# Fitting a helix to a DinB-like protein

The site on this DinB-like domain-containing protein, from an unclassified Chloroflexota bacterium, posed a problem of mixed chemistry. Nonpolar side chains lay among arginines and a glutamate, so a binder had to cover greasy surface without stranding charges.

Target sequence: MTTRTAFLERLRARGRQTRERALTVVRDLTDEQLAWRPAPTAHSIAYTLWHLARTEDHFQNDVNGKGTVWTTGGFAEKWGYPEKGVGLGWEDERAASLPMPGKQRLLQYVESVFAQADAAADSLDEVKLNEKRYSTFFGYDAILGETLLGSITHGNRHLGEMEYIKGLQGMRGSATT

Starting minibinder, 78 residues: SDEFDIAFSALSFVRNSKDSEAVKAYLRSALAELDRMFNEVKNSPDKGTRDGKIRLRNLDQAIDALLYILWKIEVRDE

Folding the sequences together gives this model.
């Protein structure tokens, strides 16, 4: 097995693991628990999961070029959200003003994106892994292997945030089991 | 632990050597040993225990780190 193939297989496995854990965190949560914010300067689990999914959506589109699920599925209009942006750098008041989509609508988007992100990672091969391509995640051209790793690292950071917020509400996350 | 000893030895070699082919060979050898250790725990009765799960996690982390470094060196050398 080549170094590229071994690395790609681990990137795929780690990406799937992070995405599966994110869904596990929210599986048994109510709309109220998803929307709860620990402080005015903190985000809810729903907001954090939306941000994570938006980032993964740009990743799969950077690989496939078929458009984001956000755009092709018309999710911004359905939710009353802005079409552009992933919540990065938004003021706390702007983030707090977004309507809660409800668990069902949130998961409809998130699960669609995660399926496309899994498919995008599966579509890569040894040649593509080392190709430079524009990364919406980084904001510059990067080797796809680096983009995939950066996306996983980013996802795990937000998974930790969601699990911590879940813990503040008295529930166990995957990191504590 | 043995997995961290292997990883630290490999990282020290990477830092201190200018011979890219020797570094890659060392990393491949370290990765092969870590992979053997991982499979040994995974195929043992200990895989489901708390200690076994911790050891598998540590082995995964060591493999990820060294494999990333090896991949980076190979990309640079292309």
């Amino acid at each position: 097995m080549t170094t590229r193939t071994a690395f790609l297989e681990r990137l795929r496995a780690r990406g799937r693991q992070t995405r599966e854990r994110a869904l596990t965190v929210v599986r048994d949560l109510t709309d109220e628990q998803l929307a709860w914010r620990p402080a005015p300067t903190a985000h809810s689990i729903a907001y954090t999961l939306w941000h994570l999914a938006r980032t993964e959506d740009h990743f799969q589109n950077d690989v496939n070029g078929k458009g984001t699920v956000w755009t092709t599925g018309g999710f911004a209009e359905k939710w009353g959200y802005p079409e552009k942006g992933v919540g990065l750098g938004w003021e706390d008041e702007r983030a707090a003003s977004l309507p809660m989509p409800g668990k069902q609508r949130l998961l409809q988007y998130v699960e669609s994106v995660f399926a496309q992100a899994d498919a995008a990672a599966d579509s890569l091969d040894e040649v593509k892994l080392n190709e430079k391509r524009y990364s919406t995640f980084f904001g510059y051209d990067a080797i796809l292997g680096e983009t995939l790793l950066g996306s996983i690292t980013h996802g795990n950071r937000h998974l930790g945030e969601m699990e911590y917020i879940k813990g503040l509400q008295g529930m166990r996350g995957s990191a504590t089991t | 632990s043995d997995e961290f000893d292997i990883a630290f030895s490999a990282l020290s070699f990477v830092r201190n050597s200018k011979d890219s082919e020797a570094v890659k060979a060392y990393l491949r050898s370290a990765l092969a040993e870590l992979d053997r250790m991982f499979n040994e725990v995974k195929n043992s009765p200990d895989k489901g225990t708390r200690d076994g799960k911790i050891r598998l996690r540590n082995l995964d982390q060591a493999i990820d780190a060294l494999l990333y470094i090896l991949w980076k060196i190979e990309v640079r050398d292309e």

The binder met the site mainly through helix 3. Each mutant was built on the parent, the best design so far. Every structure and binding outcome here was computed, and none was measured.

## The far half of helix 3 and the tail

The first mutant combined Y to I at position 68 with E to K at position 78. Y68 had packed against the target's F7, E146 and L149 and hydrogen-bonded to E146; E78 had paired with the target's R4 and hydrogen-bonded to N130. The mutant was predicted to bind far less strongly. No reliable pose emerged, and either the lost ring or the reversed charge could have been responsible.

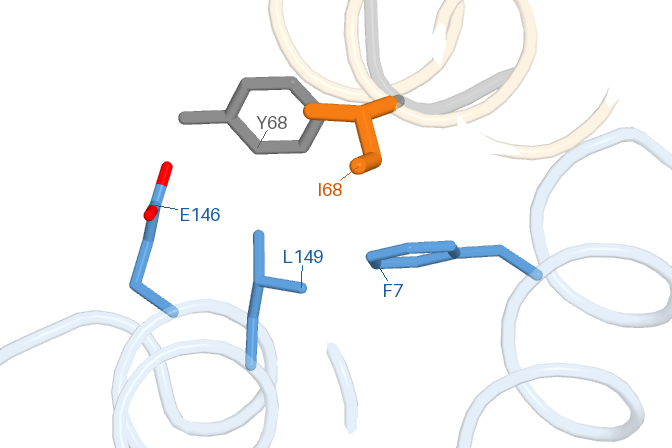
Y to I at position 68 beside target F7, E146 and L149, with the old side chain gray, the new orange and the target blue. The close-ups each come from a single predicted structure, whose polar contacts are dashed; the text counts only contacts that most of the models share.

Next came L to M at position 70, which rested on the target's T3, with E to R at position 78, the partner of its R4. The prediction was looser binding. M70 still reached T3, but R78 found no lasting partner, perhaps repelled by R4, and the binder's Y68 lost its hydrogen bond.

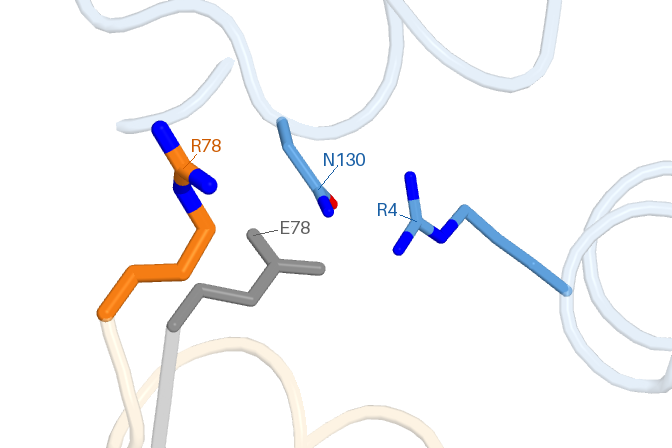
E to R at position 78, with target R4 and N130.

L to I at position 59, which had no stable target contact, accompanied V to P at position 75, which grazed the target's N130 and I143. The modelled interface became much weaker. P75 made a backbone hydrogen bond to the target's R4, but the binder's E78 lost its salt bridge there. Proline may have distorted the helix end, though it was not tested alone.

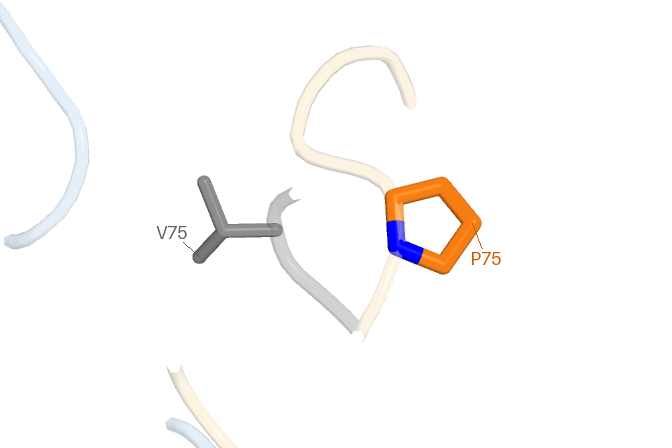
V to P at position 75, with the old binder laid onto the new pose.

## Opposite the target's charges

Another mutant joined I to V at position 63, which lay against the target's R10, with D to Y at position 64, which formed salt bridges to R10 and R14. Versus the parent, it was predicted to bind about equally well, and it was not kept. V63 still touched R10, while Y64 spread over the target's F7, R10, L11 and R14. New packing may have offset the lost charge pairs.

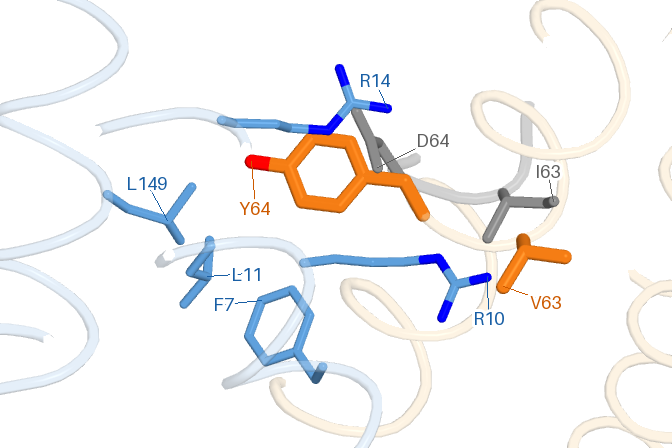
D to Y at position 64 and I to V at position 63, with target F7, R10, L11 and R14.

I to K at position 63 changed that contact with the target's R10 on its own. This variant was expected to bind much less strongly. K63 did not hold onto the target, and the binder's D60 lost its salt bridge to R14. A positive charge likely sat poorly beside arginines.

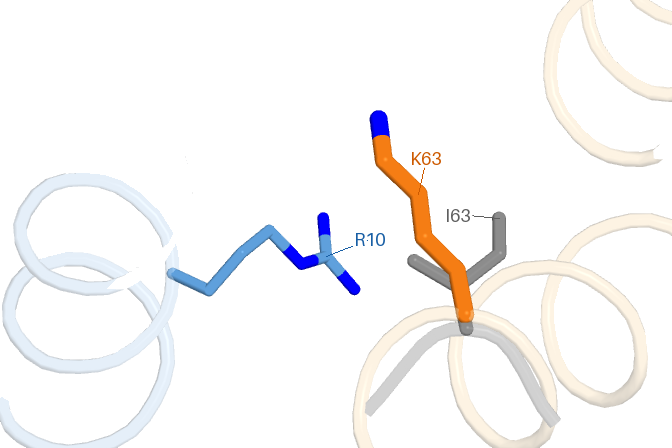
I to K at position 63, with target R10.

K to L at position 72 replaced the salt-bridge partner of the target's E146. The model gave looser binding. L72 only brushed E146, presumably because a hydrocarbon side chain had little to offer a carboxylate.

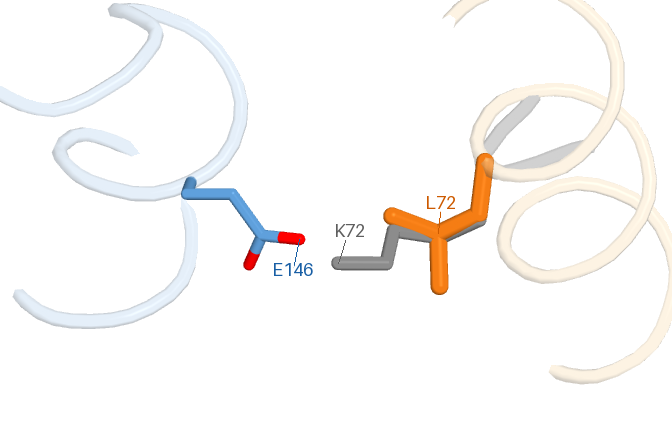
K to L at position 72, with target E146.

## The middle of helix 3 and its surroundings

L to V at position 67 altered a residue seated against the target's A6, F7 and R10. The predicted interface became stronger, and this mutant became the parent. V67 kept the same partners, while packing on the target's R14 passed from the binder's D60 to D64. The shorter side chain may have let the helix settle more comfortably.

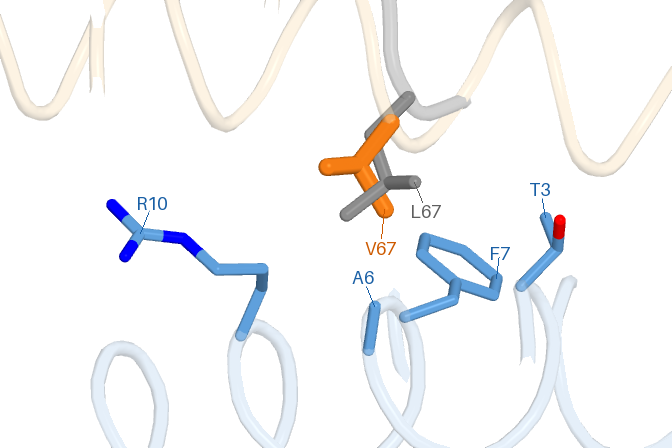
L to V at position 67, with target A6, F7 and R10.

V to I at position 67, in that same seat, came with Y to K at position 68, whose ring covered the target's F7, E146 and L149. Versus the parent, the pair was expected to bind far worse. It could not be placed with confidence. Losing the ring was a plausible cause, but the added bulk at 67 could not be excluded.

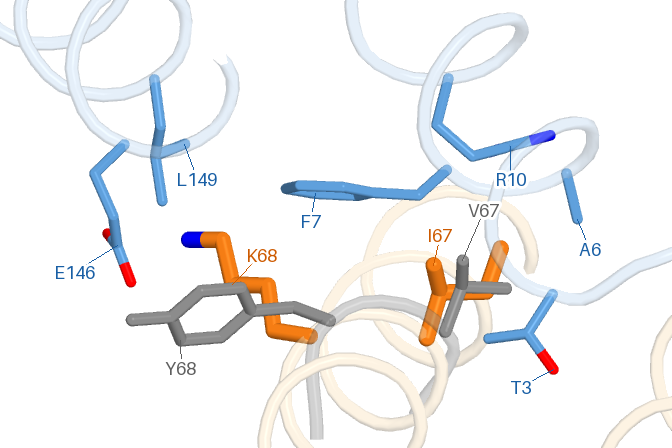
Y to K at position 68 and V to I at position 67, laid onto the earlier pose, with target A6, F7, R10, E146 and L149.

S to T at position 17 changed a loop residue with no persistent target contact. The variant was computed to bind about as strongly, and the parent stayed. T17 likewise made no lasting contact, consistent with a neutral change.

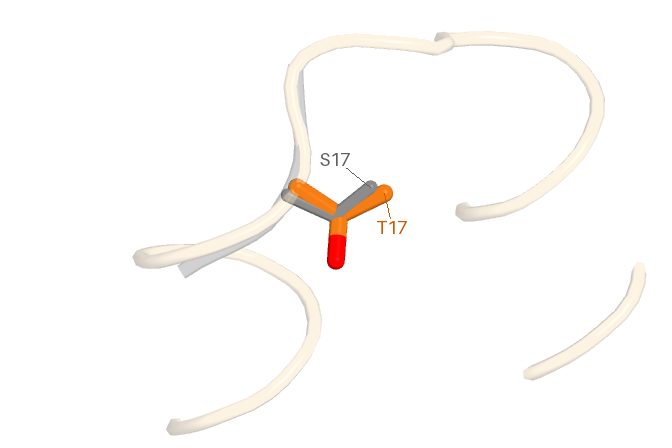
S to T at position 17, with no target residue close enough to draw.

Y to W at position 68 was paired with L to H at position 70. The old residues had touched the target's F7, E146 and L149, and its T3, respectively. Much looser binding was predicted, with no dependable pose. Tryptophan may have been too large for the tyrosine's place, or histidine too polar for the leucine's.

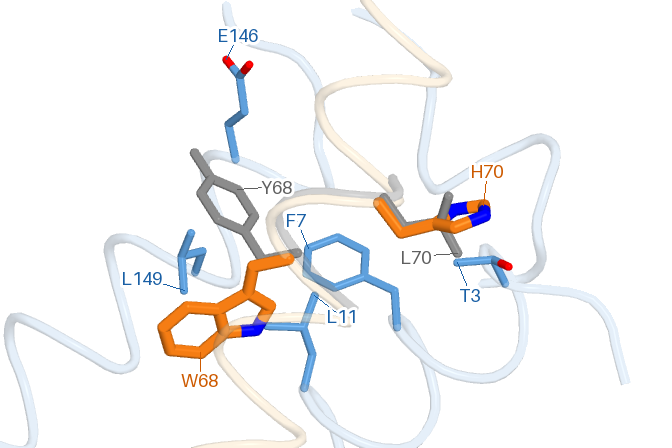
Y to W at position 68 and L to H at position 70, with target T3, F7, E146 and L149.

S to T at position 17, in the loop, returned alongside V to T at position 75, which had only skimmed the target's N130 and I143. The computed interface became stronger, and both replacements entered the parent. T75 hydrogen-bonded to N130. Since the loop replacement alone had been neutral, the gain probably came from adding a hydroxyl while keeping valine's shape.

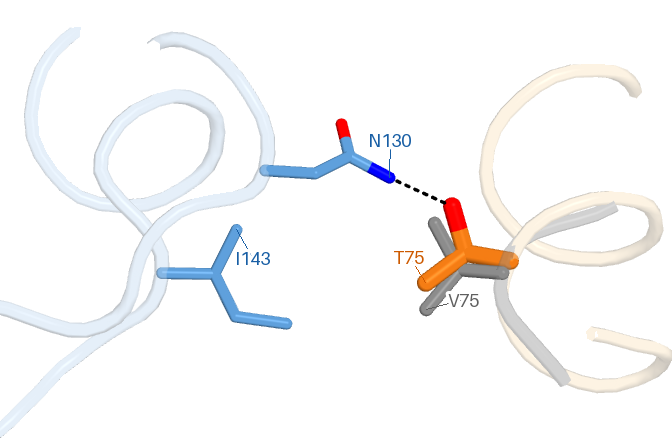
V to T at position 75, with target N130 and I143.

D to M at position 64, the partner of the target's R10 and R14, came with L to F at position 70, next to its T3. Versus the parent, this mutant was modelled to bind far worse and had no trustworthy pose. Tyrosine had been tolerated at 64, so lost charge alone seemed an incomplete explanation; F70 may also have crowded T3.

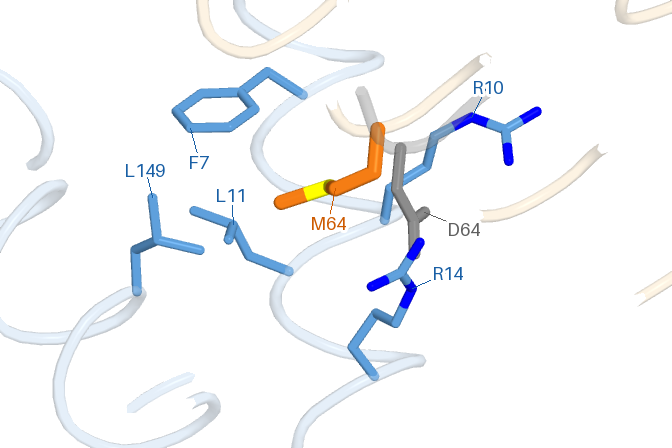
D to M at position 64, with target F7, R10, L11 and R14.

V to A at position 67 trimmed the residue facing the target's A6, F7 and R10. This variant was predicted to bind less strongly. A67 reached only F7, the binder's L70 and E74 lost contacts with the target's T3, and the binder's L31 and D35 met the target's T5. Alanine apparently underfilled the space and let the binder shift.

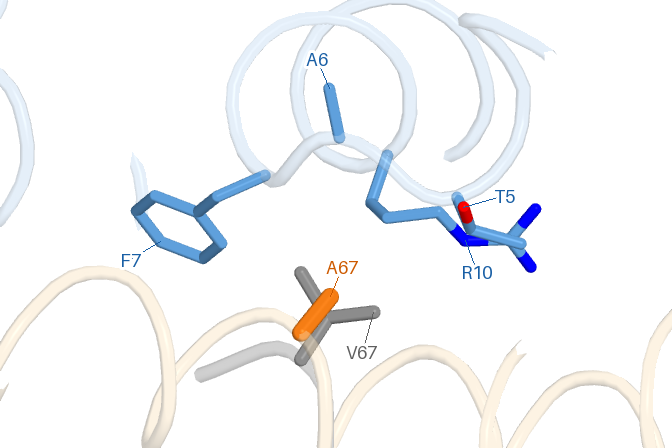
V to A at position 67, with target T5, A6, F7 and R10.

## The periphery and the patch around N130

E to D at position 78 shortened the acid paired with the target's R4. The prediction was much looser binding. D78 made no stable contact, suggesting that the charge needed glutamate's reach.

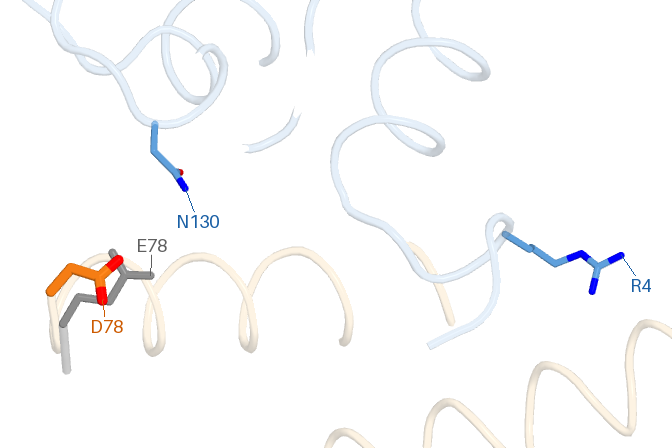
E to D at position 78, with target R4 and N130.

R to K at position 57, which hydrogen-bonded to the backbone of the target's T177, was combined with L to M at position 70, on its T3. The modelled interface became much weaker. M70 kept its contact, but K57 lost the hydrogen bond, and the binder's W71 stopped packing on the target's N130. Both mutants containing M70 had fared poorly, so the blame could not be assigned to lysine alone.

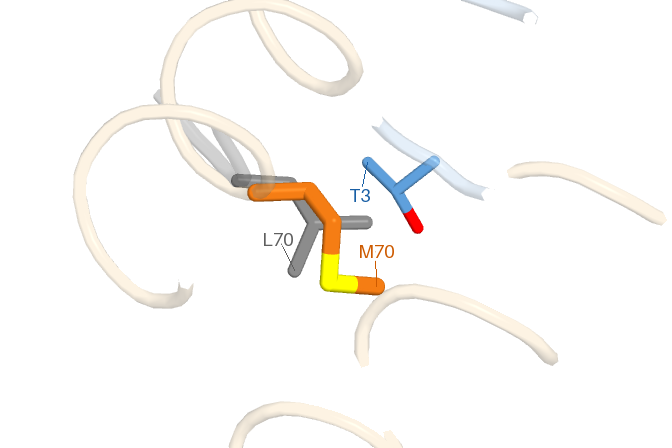
L to M at position 70, with target T3.

F to N at position 4 and A to T at position 65 changed binder residues that had no regular contact with the target. Versus the parent, this mutant was predicted to bind better, and both replacements were kept. Neither new residue engaged the target, so the contacts did not explain the gain.

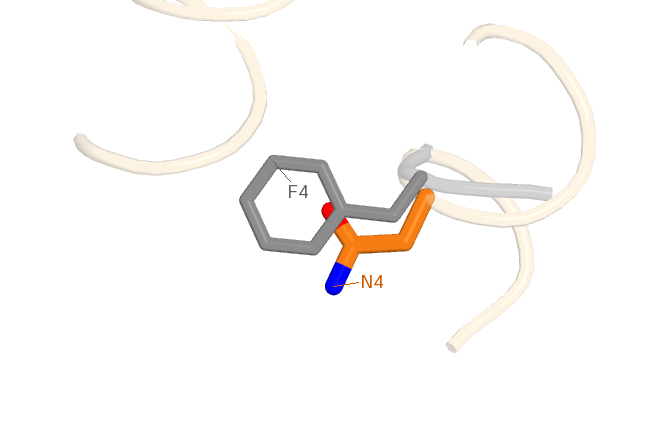
F to N at position 4, with no target residue close enough to draw.

W to S at position 71 replaced a ring that packed against the target's R4, F7, N130, I143, G145 and E146 and hydrogen-bonded to N130. The variant was expected to bind far less strongly. No credible pose remained, most likely because serine could not cover that broad surface.

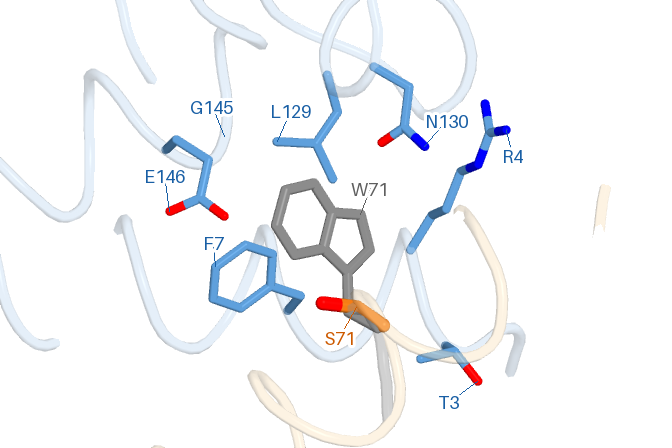
W to S at position 71, laid onto the earlier pose, with target R4, F7, N130, G145 and E146.

## What this target wants from a binder

The best design carried N4, T17, T65, V67 and T75, and was predicted to bind far better than the starting one.

Final sequence: SDENDIAFSALSFVRNTKDSEAVKAYLRSALAELDRMFNEVKNSPDKGTRDGKIRLRNLDQAIDTLVYILWKIETRDE

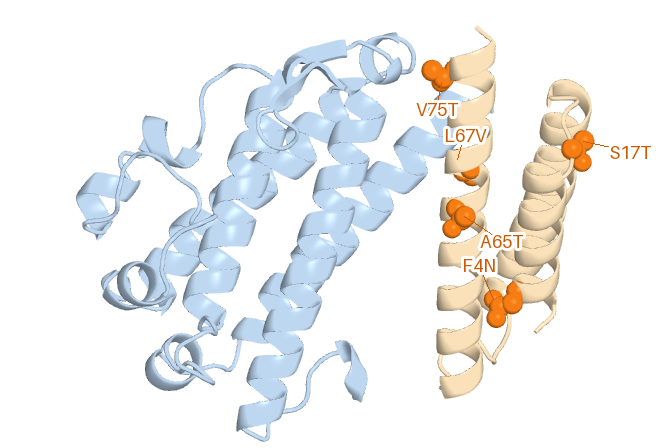
The final complex, with the target pale blue, the binder pale orange and the side chains changed from the start as orange spheres.

The predictions favored a nonpolar core on the binder's helix 3, facing the target's F7. Tryptophan suited position 71, and valine suited 67 better than leucine or alanine. Y68 and L70 were best retained, although they were only ever replaced alongside other residues.

Around that core, the predictions favored matched polar partners: K72 for the target's E146, T75 for its N130, and the full length of E78 for its R4. The binder's D60 and D64 paired with the target's R10 and R14, though tyrosine at 64 was tolerated together with valine at 63. The changes to avoid were positive charge at 63 or 78, a nonpolar residue at 72, small side chains at 67 or 71, a shorter acid at 78, and probably proline at 75.